Interviewer: An arginine sits on a strand of our target, a DUF7669 domain-containing protein from Bacillales, at a site that also offers hydrophobic side chains and a polar loop.

The target sequence is: MDKKNRTSCRDEMLQVVKQLVKTKGKNEFSAQEVLDEMRSAGTSYKESTIRTHLTSKCCVGTKQHHQTVYDDYARIGHGLYALVHLSDAM

The starting binder, a nanobody, is: QWQLVESGGGLVQAGGSLRLSCTASGFTASDFNNGWYRQTAGNEREWVAFILRSGRTNYADSVKGRFTISRDNAKNTVYLQMNSLKPEDTAVYYCATQASTDSGNDSWGQGTPVTVSS

In silico complex, binder last:
Amino acid sequence: MDKKNRTSCRDEMLQVVKQLVKTKGKNEFSAQEVLDEMRSAGTSYKESTIRTHLTSKCCVGTKQHHQTVYDDYARIGHGLYALVHLSDAM
Amino acid sequence: QWQLVESGGGLVQAGGSLRLSCTASGFTASDFNNGWYRQTAGNEREWVAFILRSGRTNYADSVKGRFTISRDNAKNTVYLQMNSLKPEDTAVYYCATQASTDSGNDSWGQGTPVTVSS
């Protein structure tokens, strides 16, 4: 398995979302906004992979659902997410 | 039955403080991520702050440094301490408990109105 030379979906997404939040001036975004920004940045990851990362793998869950691997995002409403670790430098 | 009940709203002068409370019944608030939201007439509901199961918090830019969200697990209650209040903070404030996914049901309180006079 070749692990070098490729930015992970998680890392690509974090870069894109941090810029998206900075450009918007608010820590709030939709899955569609993330998808659009990753596509504009030239991502090779499929839509389903991006959505699963945002909504499950990288999103904090409840006590009953432990699908989370990373605590990058939190769901703040229907179709709405926020960065958990927003930099104070924003 | 799951319920969230807000209290602590009212009329306050600019520069003043209020503490909002949100008491959960029928479930344990700390099993979920919790948040405060606010809404002015004619506008969409705006996220204000969250507190995660872990206790980690974050805030909308407009309230950072002035508002503090906290949770008392023994009282099953989420708080919003609002300091240095401004007229633009005038809104109906709601607490909510967010489901893990959009297919789940979020829980909302009835709202508590806050008016900040100049």

How do the two meet?

Designer: Numbering each chain sequentially, without an antibody scheme, that arginine is target R75. It forms salt bridges with D102 and D106 in the binder's CDR3 loop. Binder Y37, W47 and F50 gather around target I76, CDR2 covers target V84, and CDR1 meets the target loop at T62 and K63. All structures and outcomes here are computed, not measured.

Interviewer: The first trial is N58I+S100D. How does it fare?

Designer: It outperforms the start in silico, and both swaps carry forward. In CDR2, position 58 trades a hydrogen bond to the backbone of target V84 for hydrophobic contact with that residue. In CDR3, position 100 gives up its hydrogen bonds to target T62, resting instead against target H65 and bonding to R75 through its own backbone. Binder D102 loses its salt bridge. This trial alone cannot divide the credit.

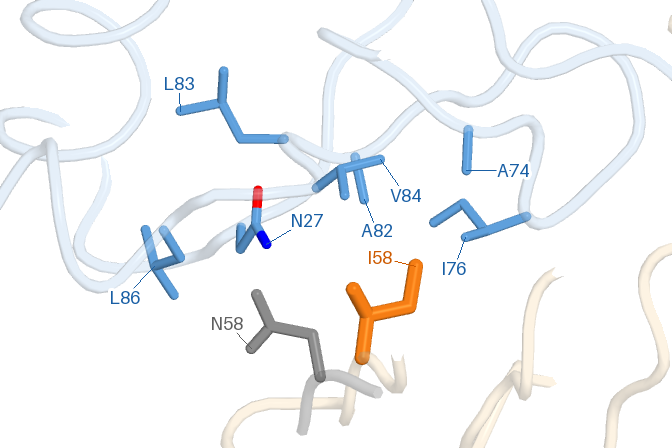
N58I, with the old side chain in gray, the new one in orange, and target residues including I76, A82 and V84 in blue. In every panel, a dashed line is a polar contact in that particular model; the text follows the consensus of the predictions, so the two can differ.

Interviewer: What about N33D+R56Q?

Designer: That pair underperforms the best design so far by a wide margin in silico. Binder R56 lies against target V84 and H85 and hydrogen-bonds to both, whereas the shorter glutamine only grazes target D71 and V84. Position 33, in CDR1, makes little contact either way, but nearby binder D31 loses its salt bridge to target K63. Either swap could be responsible.

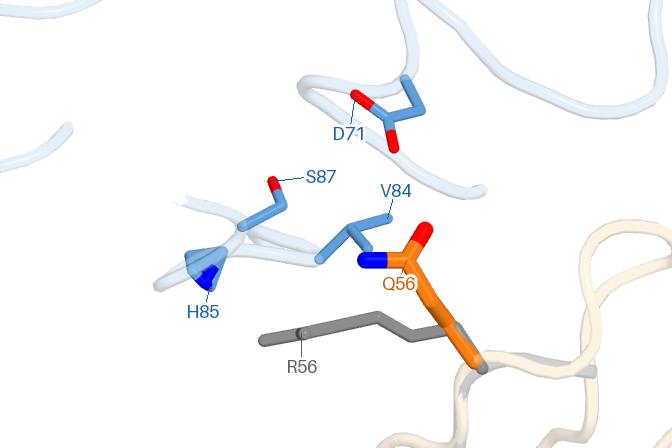
R56Q beside target D71, V84, H85 and S87.

Interviewer: And D106V?

Designer: It underperforms in silico. The CDR3 aspartate pairs with target R75, while the uncharged valine finds no lasting partner. Binder F32, A99 and D100 also lose contacts with the target loop. The charge pair may help hold the neighbouring binder loops in position.

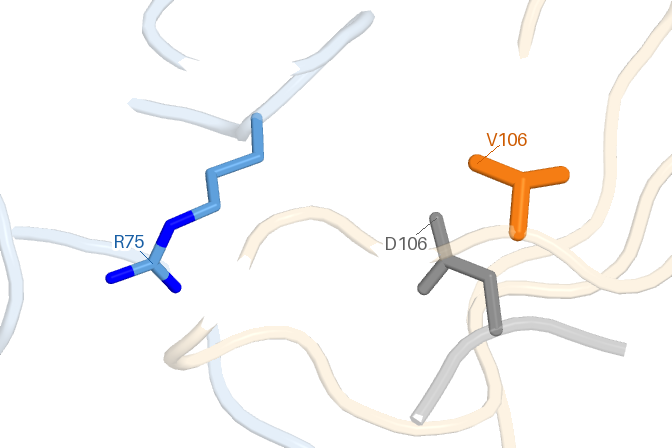
D106V with target R75.

Interviewer: What does N33D do alone?

Designer: In silico, it underperforms badly. Binder N33 only brushes target V60 and G61, yet with aspartate the complex cannot be modelled reliably. Such faint contacts don't explain the loss. One possibility is that a negative charge sits poorly beside the target loop's backbone carbonyls.

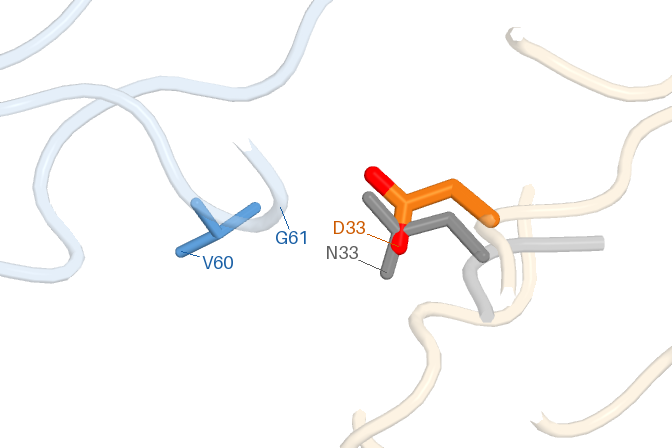
N33D near target V60 and G61.

Interviewer: How does D100S+T101G compare?

Designer: It performs about the same in silico and is not kept. Binder position 100 loses its contact with target H65, and position 101 loses a hydrogen bond to the target T55 backbone and contact with C59. Both still bond to target R75 through their own backbones, which suggests that the main chain matters more here than the side chains.

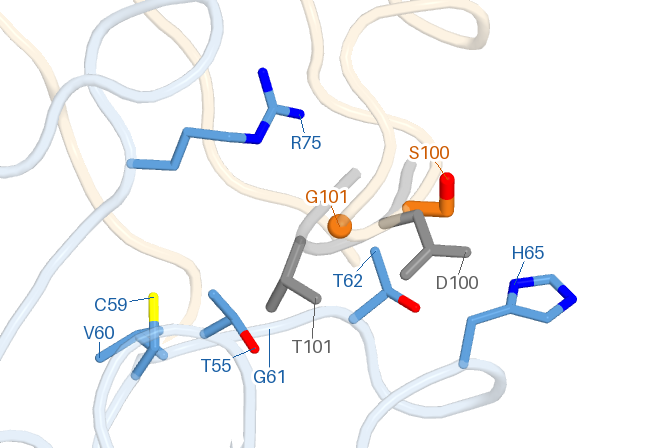
D100S+T101G among target residues including T55, C59, H65 and R75.

Interviewer: What happens with L52R?

Designer: It underperforms by a large margin in silico. The CDR2 leucine sits on a hydrophobic patch formed by target V60, A74 and V84, and the arginine variant has no dependable predicted placement. A long, charged side chain is probably hard to accommodate against that surface.

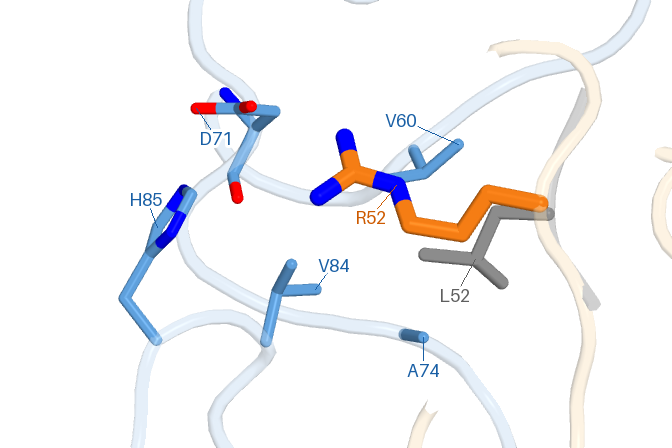
L52R laid onto the earlier design's pose, with target V60, D71, A74, V84 and H85.

Interviewer: And L52P+A99G?

Designer: This also underperforms heavily in silico, and how it would dock is uncertain. Binder L52 had its hydrophobic contacts, and A99 a backbone hydrogen bond to target T62. Proline could distort CDR2 and glycine could loosen CDR3, but the two effects cannot be separated.

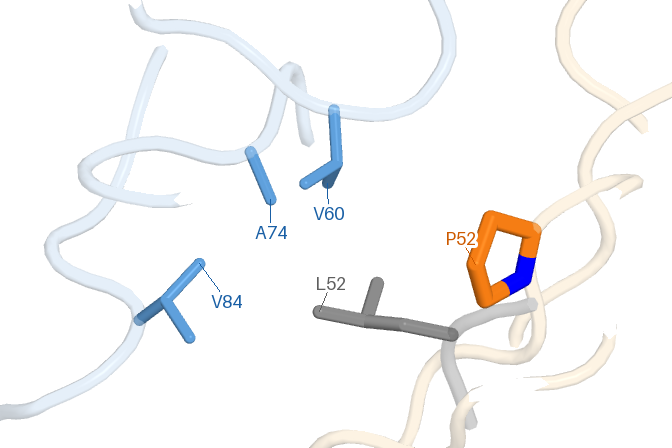
L52P with target V60, A74 and V84.

Interviewer: Where does S103E land?

Designer: It underperforms the best design so far in silico. The CDR3 serine hydrogen-bonds to target H78, while glutamate makes no persistent contact. Binder D102 regains its salt bridge to target R75, but binder D31 loses its own to target K63. Another negative charge in an already acidic loop may shift how the binder sits.

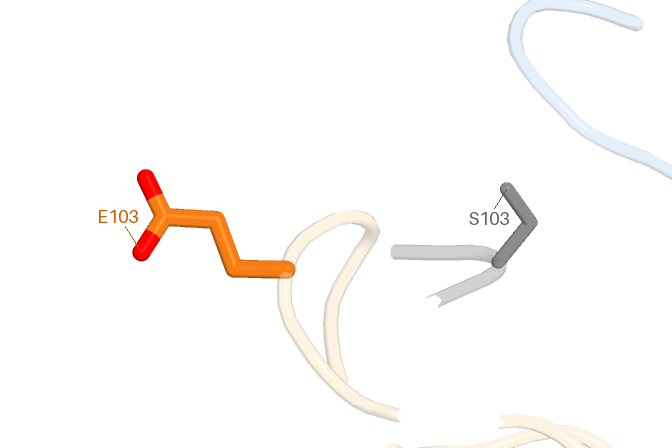
S103E, with the old binder laid onto the new pose and no target residue close enough to draw.

Interviewer: What comes of R53D+T101Y?

Designer: The pair underperforms severely in silico, leaving no trustworthy model of the complex. Binder R53 had rested against target T62 and K63, and binder T101 had touched target T55, C59 and R75. Aspartate shortens the first side chain and reverses its charge, while tyrosine adds considerable bulk to the second. Either might disrupt the fit.

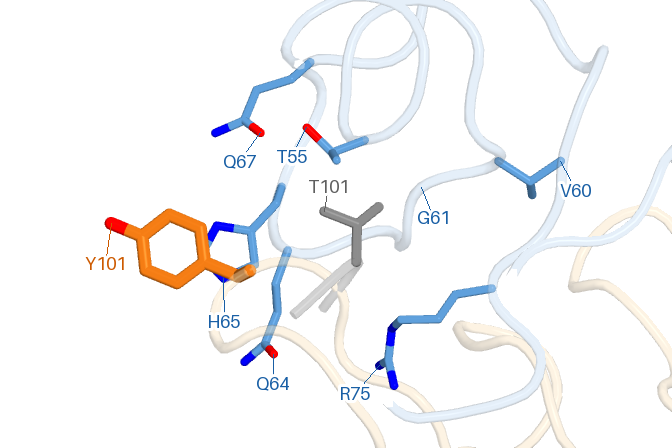
T101Y laid onto the earlier design's pose, with target residues including T55, H65 and R75.

Interviewer: How about S103P?

Designer: That swap outperforms in silico and joins the best design so far. The hydrogen bond to target H78 gives way to proline lying against target R75. Binder F32 gains contact with target K63, and binder T101 takes over from D100 against target H65. Proline restricts the backbone, so it may steady a useful CDR3 shape in a way that serine and glutamate do not.

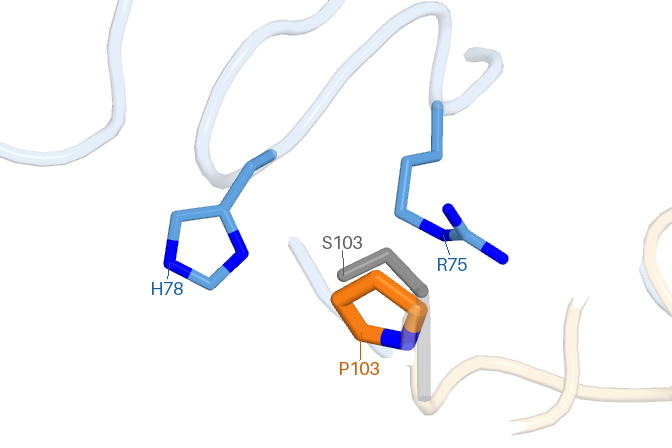
S103P beside target R75 and H78.

Interviewer: I58N restores a starting residue. What follows?

Designer: The reversal underperforms in silico, so isoleucine stays. Asparagine hydrogen-bonds to the backbones of target L83 and V84, replacing the hydrophobic contact with V84. This isolates one of the first trial's swaps. Covering the valine seems worth more than polar bonds that must compete with water.

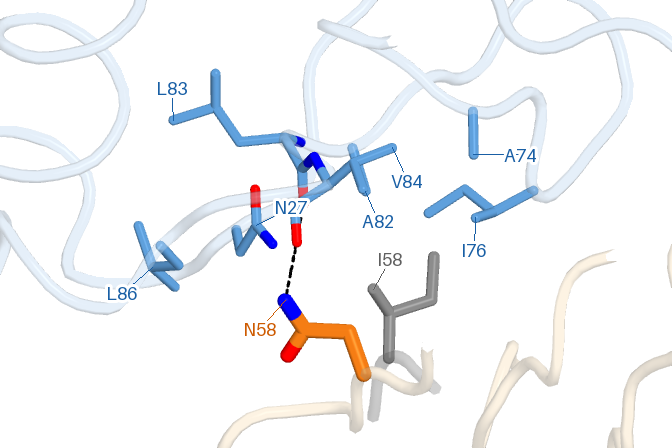
I58N among target residues including A82, L83 and V84.

Interviewer: What does L52G do?

Designer: It outperforms the best design so far in silico and carries forward. Glycine gives up the leucine's contacts with target V60, A74 and V84, but binder F50 now meets target V60 and A74 in place of I76. Removing the side chain plausibly lets that aromatic ring settle onto the patch. Arginine would not free that room, and proline would constrain the backbone.

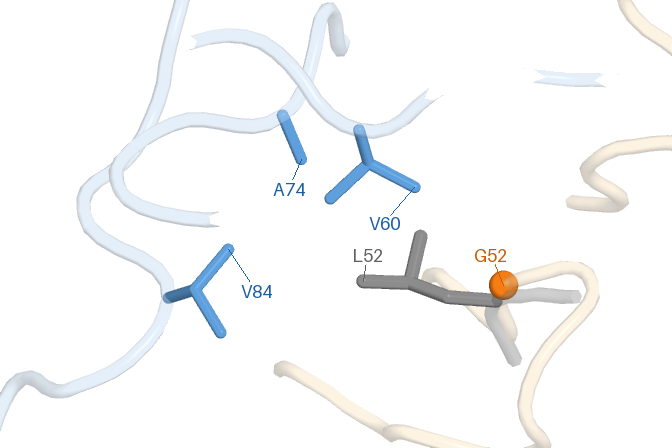
L52G with target V60, A74 and V84.

Interviewer: And N33Y+T101S?

Designer: Together they underperform sharply in silico, with no reliable binding arrangement predicted. Binder N33 had lightly touched target V60, G61 and T62, and binder T101 had leaned on target H65. A tyrosine crowding the target loop is a reasonable suspicion, though neither swap is isolated.

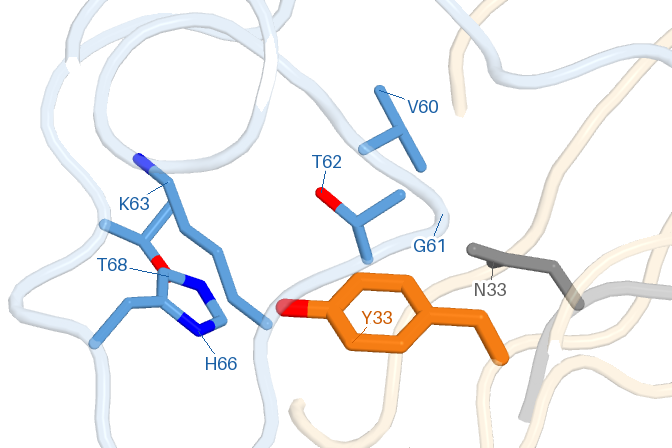
N33Y near target residues including V60, G61, T62 and K63.

Interviewer: How does N33D fare now that the binder carries G52 and P103?

Designer: Again it greatly underperforms in silico. The asparagine's light contact with target V60, G61 and T62 gives way to an uncertain complex. Aspartate is nearly the same size, so the likelier problem is its charge or the loss of the amide's hydrogen-bond donor.

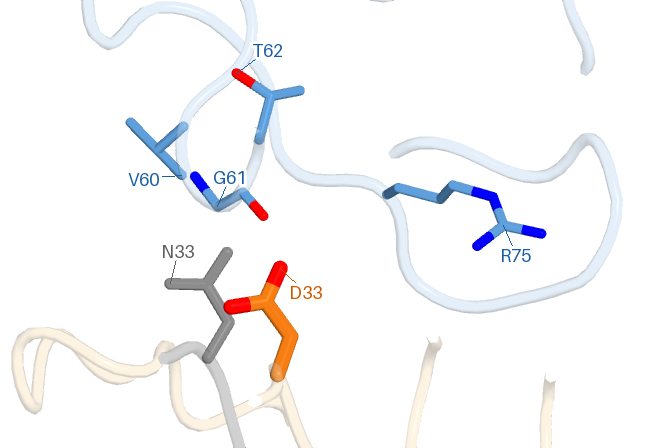
N33D with target V60, G61, T62 and R75.

Interviewer: What about D31L+N33D?

Designer: It underperforms by a long way in silico, and the binder has no convincing placement. Binder D31 had offered target K63 a salt bridge, close packing and a backbone hydrogen bond. Leucine cannot supply the charge, but N33D is so damaging alone that the cost of D31L remains unknown.

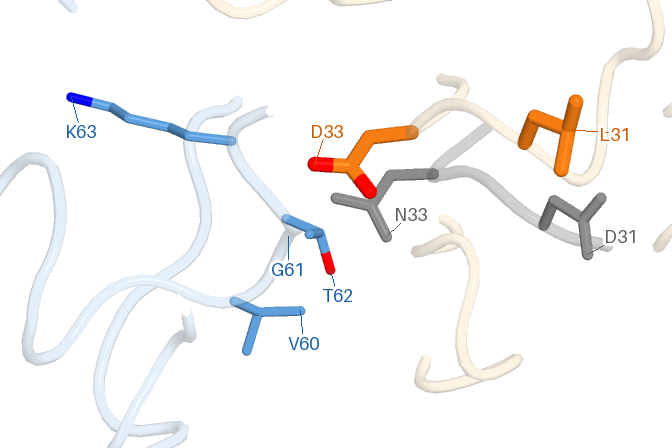
D31L+N33D beside target V60, G61, T62 and K63.

Interviewer: And T101D?

Designer: It comes out roughly level in silico, so threonine stays. Both side chains rest against target H65. This contact apparently tolerates a small polar residue with or without a negative charge.

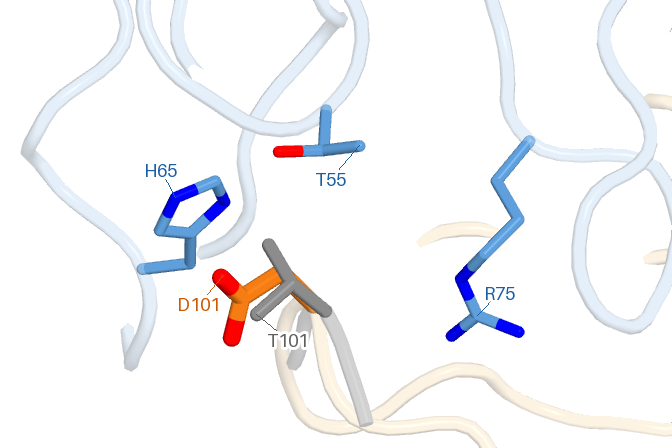
T101D with target T55, H65 and R75.

Interviewer: What is the result for R56S+Q98Y?

Designer: In silico, the pair underperforms heavily. Serine at binder position 56 loses the hydrogen bond to target H85 and hardly reaches V84. In CDR3, Q98 had lain along target R75 and bonded to its backbone, whereas tyrosine contacts target I76. Binder F50 also shifts from target V60 back to I76. The new contacts seem not to repay the losses, though neither swap can be singled out.

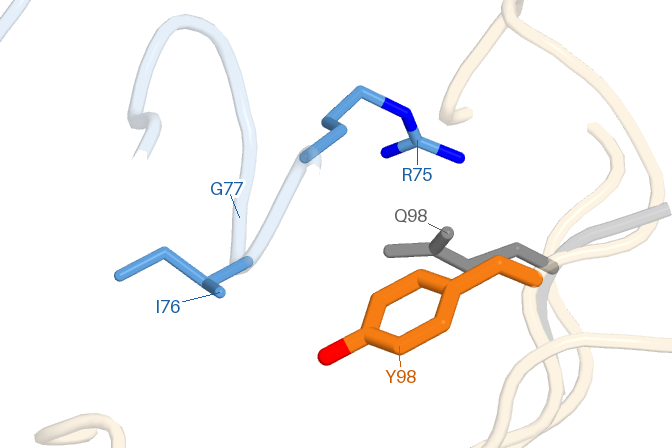
Q98Y beside target R75, I76 and G77.

Interviewer: How does N33T+P103V do?

Designer: It underperforms by a wide margin in silico, without a dependable docked structure. In the best design so far, binder N33 skims target V60, G61 and T62, and binder P103 now lies against target H78. Branched threonine might fit poorly beside that loop, or valine might relax the shape that proline holds.

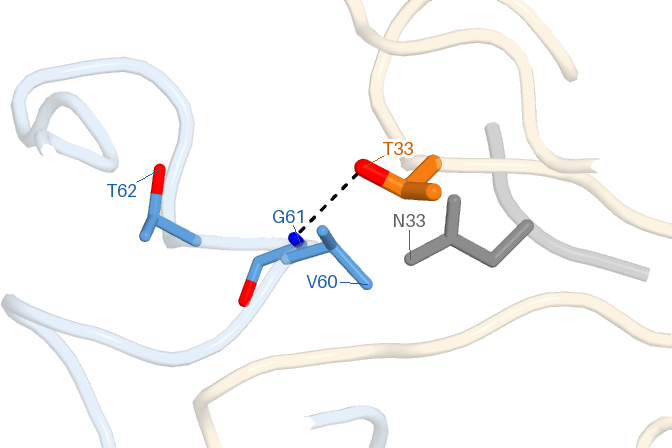
N33T near target V60, G61 and T62.

Interviewer: Which design ranks highest overall?

Designer: The one carrying L52G+N58I+S100D+S103P. It far outperforms the start in silico, and its interface is predicted with confidence.

Its sequence is: QWQLVESGGGLVQAGGSLRLSCTASGFTASDFNNGWYRQTAGNEREWVAFIGRSGRTIYADSVKGRFTISRDNAKNTVYLQMNSLKPEDTAVYYCATQADTDPGNDSWGQGTPVTVSS

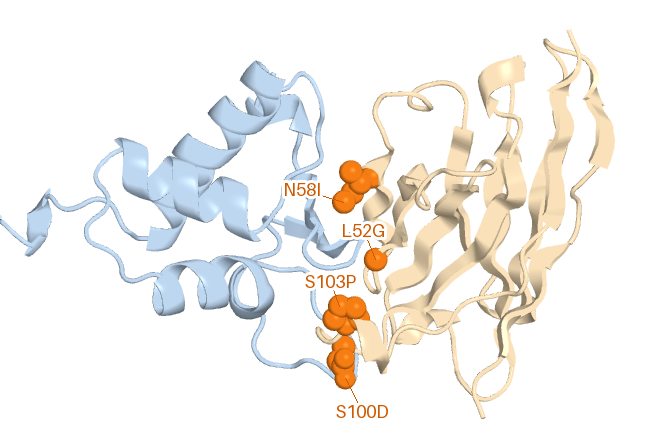
The whole final complex, with the target in pale blue, the binder in pale orange, and the side chains that differ from the start as orange spheres.

Interviewer: So what does this target want from a binder?

Designer: The predictions favor hydrophobic cover that fits without crowding: binder Y37 and W47 on target I76, binder I58 on target V84, and binder F50 on target V60 and A74, with glycine at 52 apparently leaving it room. Around target R75, they favor an acidic side chain at binder position 106, with Q98 and the backbone of position 100 adding hydrogen bonds. Proline is preferred at 103, while 100 and 101 seem to tolerate several small residues.

The modelled interface also pairs binder D31 with target K63, sets binder F32 and R53 along that same loop, and uses the long binder R56 to reach target V84 and H85, although no trial isolates these. The predictions argue against arginine at binder position 52, asparagine at 58, glutamate at 103 and valine at 106. They also favor keeping binder N33: it scarcely touches the target, yet every variant that replaces it, including aspartate alone, underperforms badly in silico.